# Designing a nanobody against a cyanobacterial ferredoxin

The target is a ferredoxin from cyanobacteria (Cyanophyceae), possibly a single domain of the protein. Its binding site spans helices and neighbouring loops, mixing charged side chains with hydrophobic patches.

Target sequence: MSEVSRLQETVNNLALQKIQRHIFLCADQTKPKCCSHEAGVESWNYLKRRLSELKLDQPNSDPSCLVFRTKANCLRVCCSGPILLIYPEGVWYQKATPEVIERIIQEHLLNNCLVEEYLFLHRCLPNSELQTDQVP

Starting nanobody: QVQLQESGGGLVQAGGSLRLSCAASGTIDDDYDAGWYRQAPGKEREFVATIVSSGFKTYADSVKGRFTISRDNAKNTVYLQMNSLKPEDTAVYYCAVTLLSRGRKTYWGQGTQVTVSS

In silico complex, binder last:
């Protein structure tokens, strides 16, 4: 199987073109500046388990709710961790312990309401101006 | 199919207590999340509390320390103990159950009115 075919099969199996939200969690850090290593691992394991239990990370259940997750070694915010970031909304949450993560799941992911107490930045990124048809 | 029956709502004076019950009927196992939500007139529904399948409990900040969620798996019943009630707790309270073994299907009760007078 060619490398291109394997990539396309992976894209299709993960439904990458259909993700609605992408969560980044600062965890398993080489240098634990935002929180302790143990706190980050605990929060990551909780997030992974709960998204799976709710089928939010599975492309075959309800693609209108598909949530991707990535463990980030560092999000460069070196305090008040674990730090949890959600795109496309551009919402940054502090102190993302398992209790806070469950509130984010219930309120933000399932009910589209911000968890204001733990939010410290809300910045939706600008639209891309990338173009493919420019000919001089 | 799962059907949810709430009970325990009513009129109570500020500072009082109520216990809401949510009885689930139909075929369910112990692998579910349960929660309580509320909606006051003219407002959006808001999260109150959840108890996940492992027993981990989570509360909205506005009710933490005053409300306790629990469940009795033998009776397939979820409870919300509401203490130190305030007028701002006045709302219709809805029970929700999400069956993890049947893909994230969520069932809702019809709601029970809680009214807290000053």

Numbering runs sequentially along each chain, without an antibody scheme. None of these nanobodies has been made or assayed, so every structure and outcome is a prediction.

Initially, binder Asp33 and Lys64 form salt bridges with target Arg50 and Glu99, respectively. Val52, Phe56 and Thr58 in the binder's CDR2 loop rest against the helices, while Leu100 and Arg104 in its CDR3 meet target Leu54. Each mutant is built from and compared with the current lead, the best design so far.

## 1. Binder positions 52 and 102

What happens on changing valine 52 to threonine and arginine 102 to glycine?

Result: The mutant ranks lower. Binder Val52 originally lies against target Arg50 and Glu102, while binder Arg102 has no consistent partner. The mutant cannot be placed reliably on the target, so contacts cannot show which replacement is responsible.

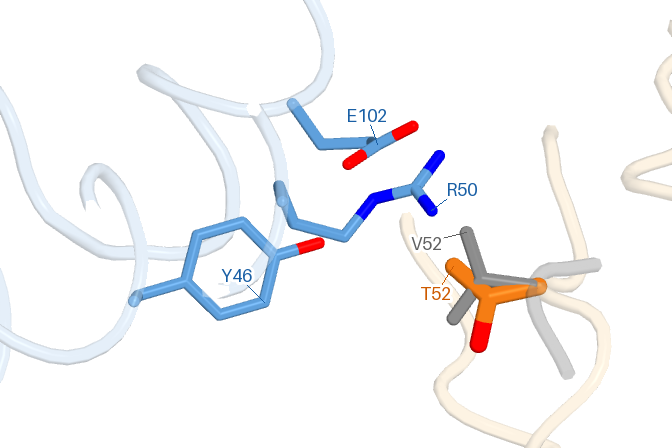
Valine 52 to threonine near target Tyr46, Arg50 and Glu102, with the old side chain gray, the new one orange and the target's residues blue. Dashes in these pictures mark polar contacts in a single prediction; the text counts only contacts that most of the models share.

## 2. Binder positions 98 and 103

How does CDR3 respond to threonine 98 to isoleucine with glycine 103 to arginine?

Result: Predicted affinity is much higher, and this mutant becomes the current lead. Binder Thr98 only grazes target Leu54, whereas isoleucine packs against it, plausibly a better hydrophobic match. Binder Gly103 brushes target Lys55, but the arginine finds no regular partner. Elsewhere, binder Asp61 gains a backbone hydrogen bond to target Glu117, and binder Arg104 leaves target Leu56. Neither replacement can be credited alone.

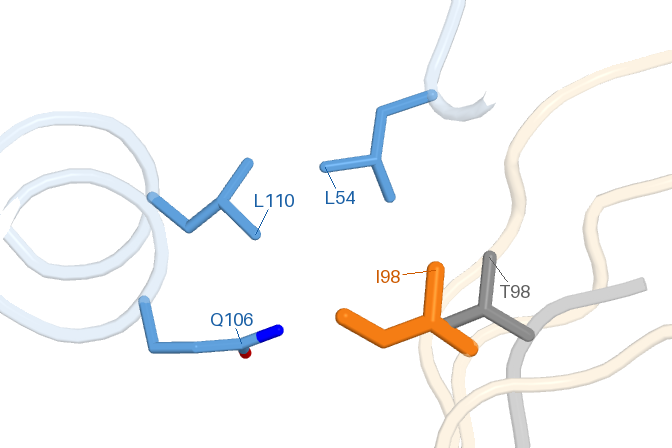
Threonine 98 to isoleucine, with target Leu54, Gln106 and Leu110.

## 3. Binder position 30

What is the effect of aspartate 30 to asparagine in CDR1?

Result: The ranking is essentially unchanged, and the current lead stays. Neither side chain engages the target consistently, which probably explains why removing the charge matters little.

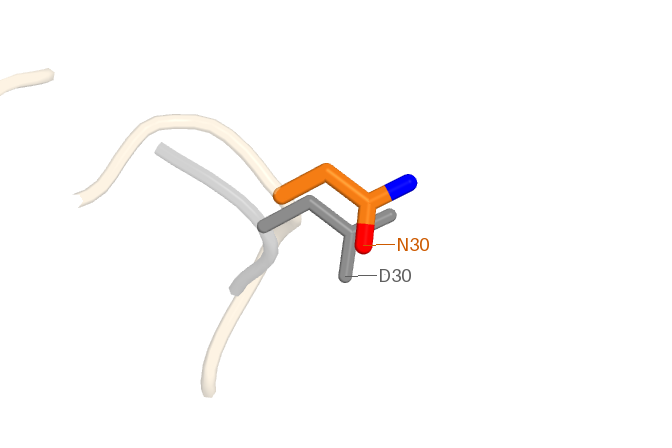
Aspartate 30 to asparagine, with no target residue close enough to draw.

## 4. Binder position 57

How does lysine 57 to threonine in CDR2 fare?

Result: Predicted affinity is about level, so the replacement is not kept. Neither residue has a lasting target contact. Binder Thr58 trades packing on target Glu99 for a hydrogen bond to its backbone, and binder Asp61 meets target Tyr118, with no evident net benefit.

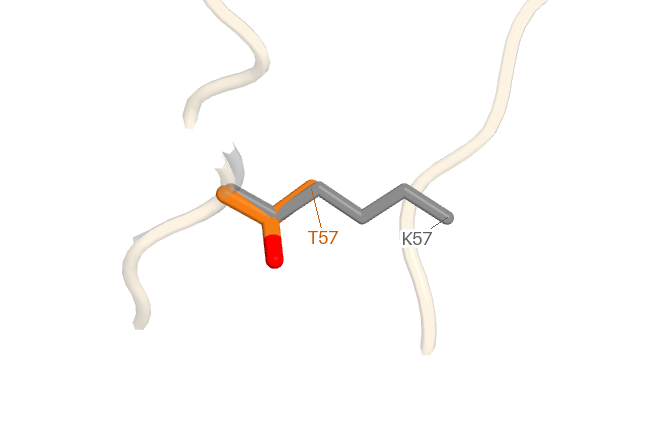
Lysine 57 to threonine, with no target residue near enough to show.

## 5. Binder positions 52 and 56

What follows from valine 52 to arginine plus phenylalanine 56 to isoleucine?

Result: The pair is predicted to diminish binding sharply. In the current lead, Val52 sits against target Arg50 and Glu102, and Phe56 covers target Tyr46, Pro98 and Glu99. The mutant has no dependable bound arrangement. A long, positive side chain may crowd and repel target Arg50, and isoleucine lacks the ring's broad surface.

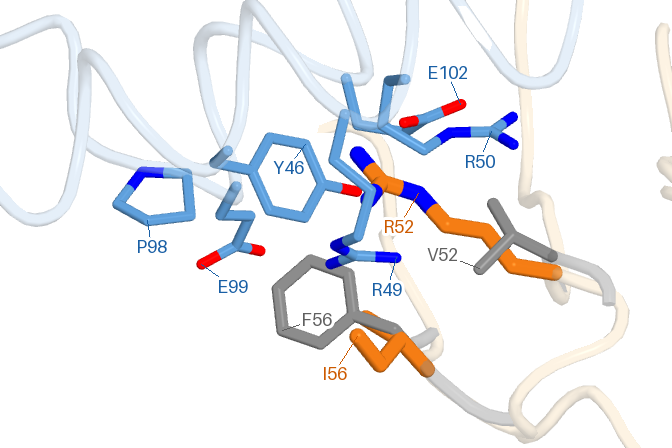
Valine 52 to arginine and phenylalanine 56 to isoleucine, overlaid on the earlier design's pose near target Tyr46, Arg50, Pro98 and Glu102.

## 6. Binder positions 33 and 100

What do aspartate 33 to lysine and leucine 100 to isoleucine do together?

Result: This mutant ranks far lower. Binder Asp33 pairs with target Arg50, despite the like charge of target Glu102 nearby. Binder Leu100 contacts target Leu54 and hydrogen-bonds through its backbone to target Lys55. The mutant's position on the target is uncertain. Reversing the charge facing Arg50 is a plausible cause, though it is not isolated here.

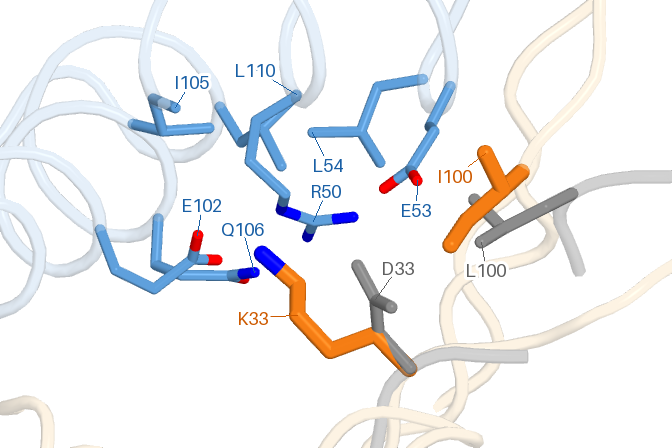
Aspartate 33 to lysine and leucine 100 to isoleucine, superimposed on the earlier design's pose near target Arg50, Leu54 and Glu102.

## 7. Binder positions 34 and 102

What comes of alanine 34 to glycine with arginine 102 to glycine?

Result: The combination is predicted to boost binding and becomes the current lead. CDR1 position 34 has no persistent target contact either way. Binder Arg102 only skims target Lys55, whereas Gly102 makes a backbone hydrogen bond to it. Binder Asp61 loses its backbone bond to target Glu117.

Glycine may let CDR3 approach Lys55 while removing a like charge. However, the same replacement appears in lower-ranking mutant 1, so any benefit may depend on the accompanying changes.

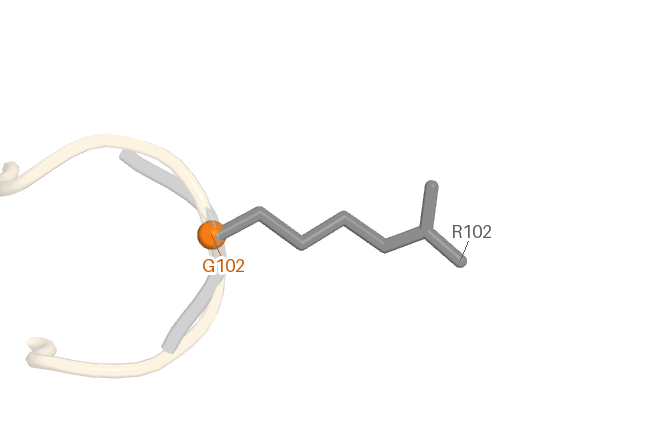
Arginine 102 to glycine, with no target residue within drawing range.

## 8. Binder position 52

What does valine 52 to threonine do alone?

Result: Predicted affinity is lower. Threonine keeps valine's contact with target Arg50 but loses target Glu102, while binder Thr50 picks up target Gln106. The two side chains have similar shapes, so swapping a methyl for a hydroxyl probably weakens nonpolar packing in this design.

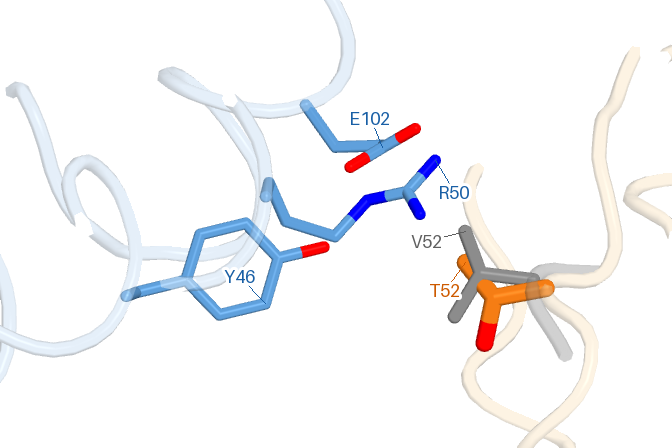
Valine 52 to threonine, beside target Tyr46, Arg50 and Glu102.

## 9. Binder position 103

How does arginine 103 to leucine compare with the current lead?

Result: It ranks lower. The binder's arginine lightly touches target Ser61, and leucine only grazes target Asn60 and Ser61. These faint contacts do not explain the drop, although a polar loop may suit arginine better than a hydrophobic side chain.

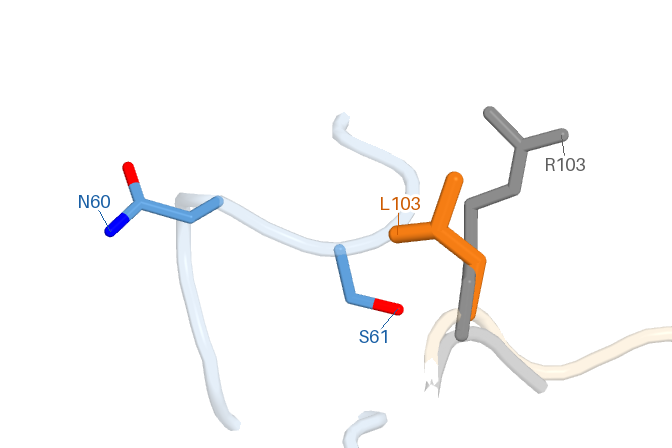
Arginine 103 to leucine, with target Asn60 and Ser61.

## 10. Binder position 58

What happens with threonine 58 to alanine?

Result: The mutant ranks higher and takes over as the current lead. Threonine rests on target Glu99, Glu102 and Arg103, and alanine retains only Glu102. However, binder Tyr59 gains a backbone hydrogen bond to target Glu99, and binder Asp61 packs against target Tyr118. The smaller side chain may let this stretch settle closer to the target.

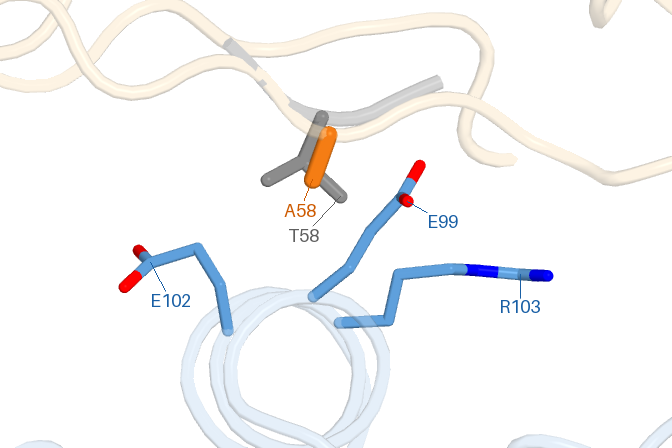
Threonine 58 to alanine, facing target Glu99, Glu102 and Arg103.

## 11. Binder position 53

What is the outcome of serine 53 to alanine in CDR2?

Result: Predicted affinity hardly moves, and the current lead stands. The binder's serine has a glancing contact with target Glu53 that alanine does not maintain, suggesting that the hydroxyl contributes little.

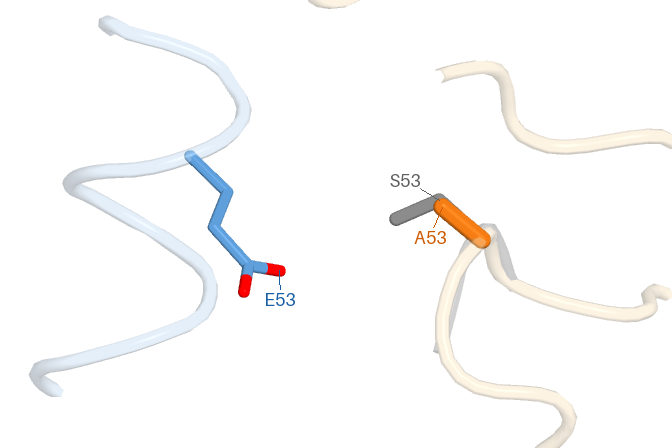
Serine 53 to alanine, near target Glu53.

## 12. Binder positions 52 and 57

How do valine 52 to threonine and lysine 57 to threonine fare together?

Result: The mutant ranks about the same and is not adopted. Like valine, binder Thr52 here contacts both target Arg50 and Glu102. Binder position 57 just brushes target Glu99 before and after. Keeping Glu102 may explain the contrast with mutant 8, so threonine's cost at position 52 seems to depend on its surroundings.

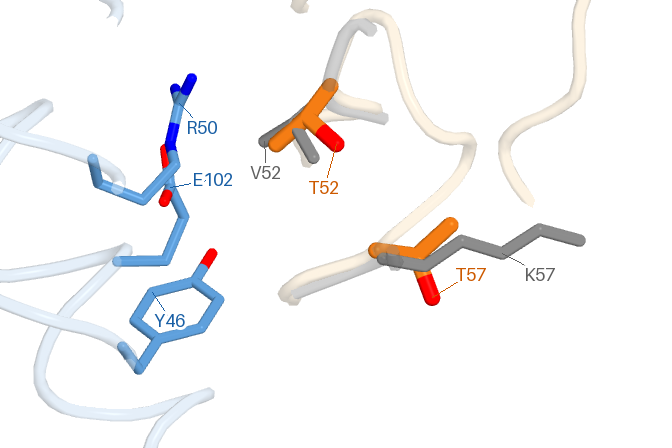
Valine 52 to threonine and lysine 57 to threonine, with target Tyr46, Arg50 and Glu102.

## 13. Binder position 56

What does phenylalanine 56 to isoleucine do by itself?

Result: Predicted affinity is much lower. The ring spans target Tyr46, Pro98 and Glu99, whereas isoleucine reaches only Tyr46. Binder Tyr59 also loses its bond to target Glu99, and binder Asp61 loses both packing and a hydrogen bond with target Tyr118. The flat aromatic surface appears to anchor this whole stretch.

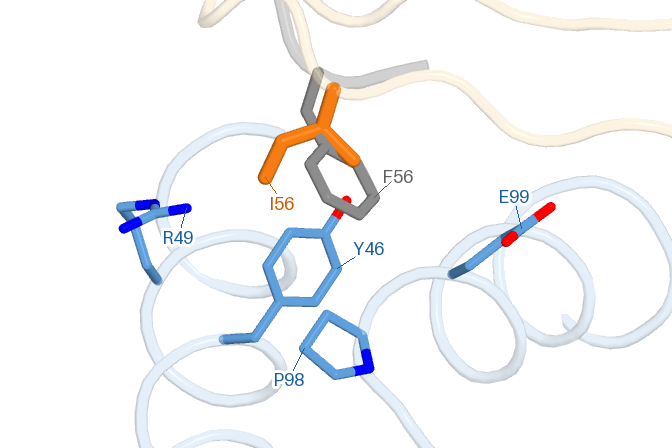
Phenylalanine 56 to isoleucine, with target Tyr46, Pro98 and Glu99.

## 14. Binder positions 33 and 52

What results from aspartate 33 to serine with valine 52 to threonine?

Result: A large drop in affinity is predicted. Binder Ser33 hydrogen-bonds to target Arg50 in place of the salt bridge. Binder Thr52 keeps Arg50 but loses target Glu102, which binder Thr50 now contacts. Threonine 52 alone costs less in mutant 8, suggesting that the lost charge matters, though the parent designs differ.

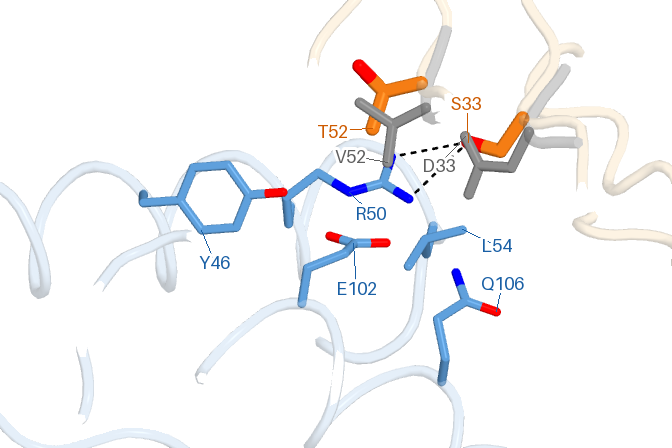
Aspartate 33 to serine and valine 52 to threonine, near target Tyr46, Arg50 and Glu102.

## 15. Binder positions 102 and 104

How does CDR3 respond to glycine 102 to leucine and arginine 104 to tyrosine?

Result: The mutant ranks much lower. Binder Gly102's backbone bond to target Lys55 gives way to a faint touch. Binder Arg104 packs against target Leu54 and hydrogen-bonds to its backbone, whereas tyrosine lies on target Leu110 instead. The new hydrophobic contact apparently cannot offset these losses, and the two replacements' shares are unknown.

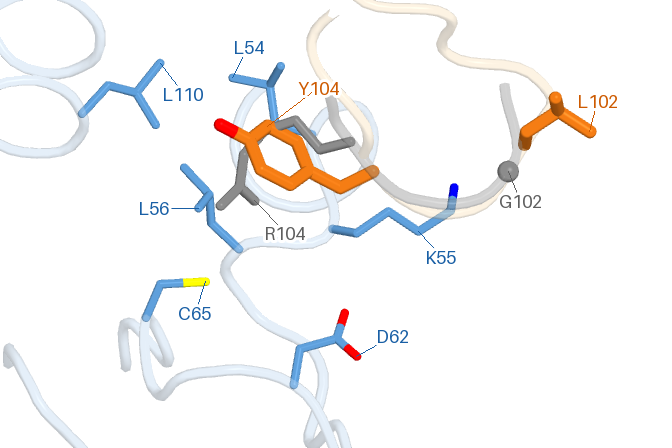
Glycine 102 to leucine and arginine 104 to tyrosine, with target Leu54, Lys55 and Leu110.

## 16. Binder positions 52 and 100

What is the effect of valine 52 to alanine plus leucine 100 to isoleucine?

Result: Together they are predicted to diminish binding. Alanine loses target Glu102 and scarcely reaches target Arg50. Isoleucine preserves leucine's packing on target Leu54 and its backbone bond to target Lys55. The contacts point toward position 52, without excluding a cost from isoleucine.

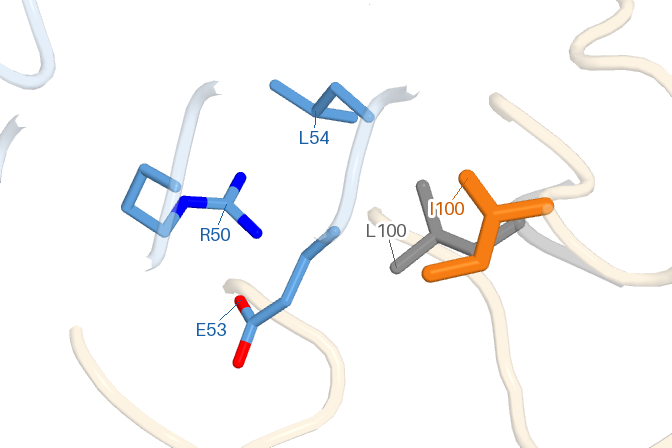
Leucine 100 to isoleucine, with target Arg50, Glu53 and Leu54.

## 17. Binder positions 33 and 100

What happens with aspartate 33 to proline and leucine 100 to isoleucine?

Result: The mutant ranks far lower. No reliable complex emerges, leaving the fate of binder position 100's contacts with target Leu54 and Lys55 unknown. Proline cannot form aspartate's salt bridge with target Arg50 and may distort CDR1, making it the likelier cause.

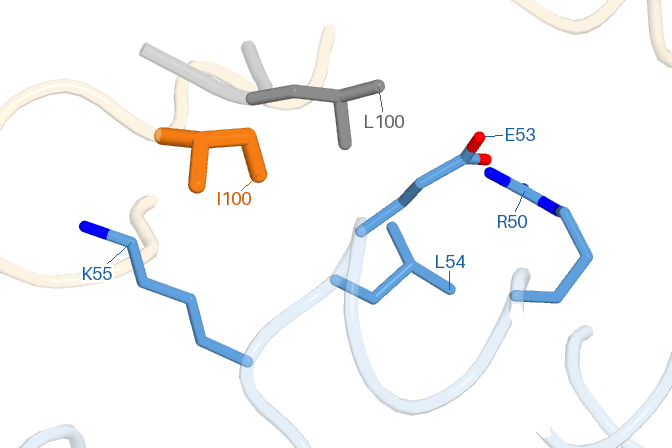
Leucine 100 to isoleucine, beside target Arg50, Glu53, Leu54 and Lys55.

## The overall best design

Mutant 10 ranks highest, far above the starting nanobody. It carries alanine 34 to glycine, threonine 58 to alanine, threonine 98 to isoleucine, arginine 102 to glycine and glycine 103 to arginine, and its interface is modelled with confidence.

Final nanobody: QVQLQESGGGLVQAGGSLRLSCAASGTIDDDYDGGWYRQAPGKEREFVATIVSSGFKAYADSVKGRFTISRDNAKNTVYLQMNSLKPEDTAVYYCAVILLSGRRKTYWGQGTQVTVSS

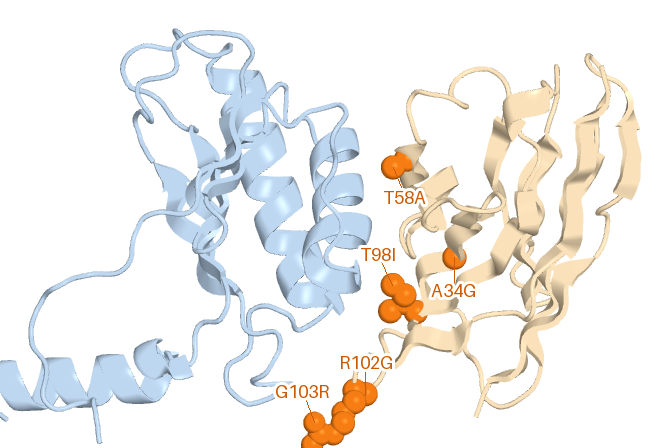
The whole final complex, with the target pale blue, the binder pale orange and side chains that differ from the start as orange spheres.

## What this target wants from a binder

Against the helices, the predictions favor an aromatic ring at binder position 56, covering target Tyr46, Pro98 and Glu99, and an aspartate at 33, paired with target Arg50. They prefer compact, nonpolar valine at 52 and small alanine at 58. Framework residues, never varied here, add support: binder Phe47 rests on target Arg103, Gln106 and Glu107, binder Asp61 meets target Tyr118, and binder Lys64 pairs with target Glu99.

In CDR3, the predictions favor Leu100, Gly102 and Arg104, which hold target Leu54 and Lys55 through packing and backbone hydrogen bonds. Binder Arg103 bonds to target Ser61's backbone in the final model. Ile98 and Gly34 arrive in paired replacements and have no firm contact in that model, so their individual value is uncertain.

The replacements tried at binder positions 30, 53 and 57 change little. The predictions argue against losing the ring at 56, shrinking or greatly enlarging 52, placing leucine at 103, or putting bulky hydrophobic residues at 102 and 104 together. Every mutant lacking the negative charge at 33 also ranks far lower, though each carries a second replacement.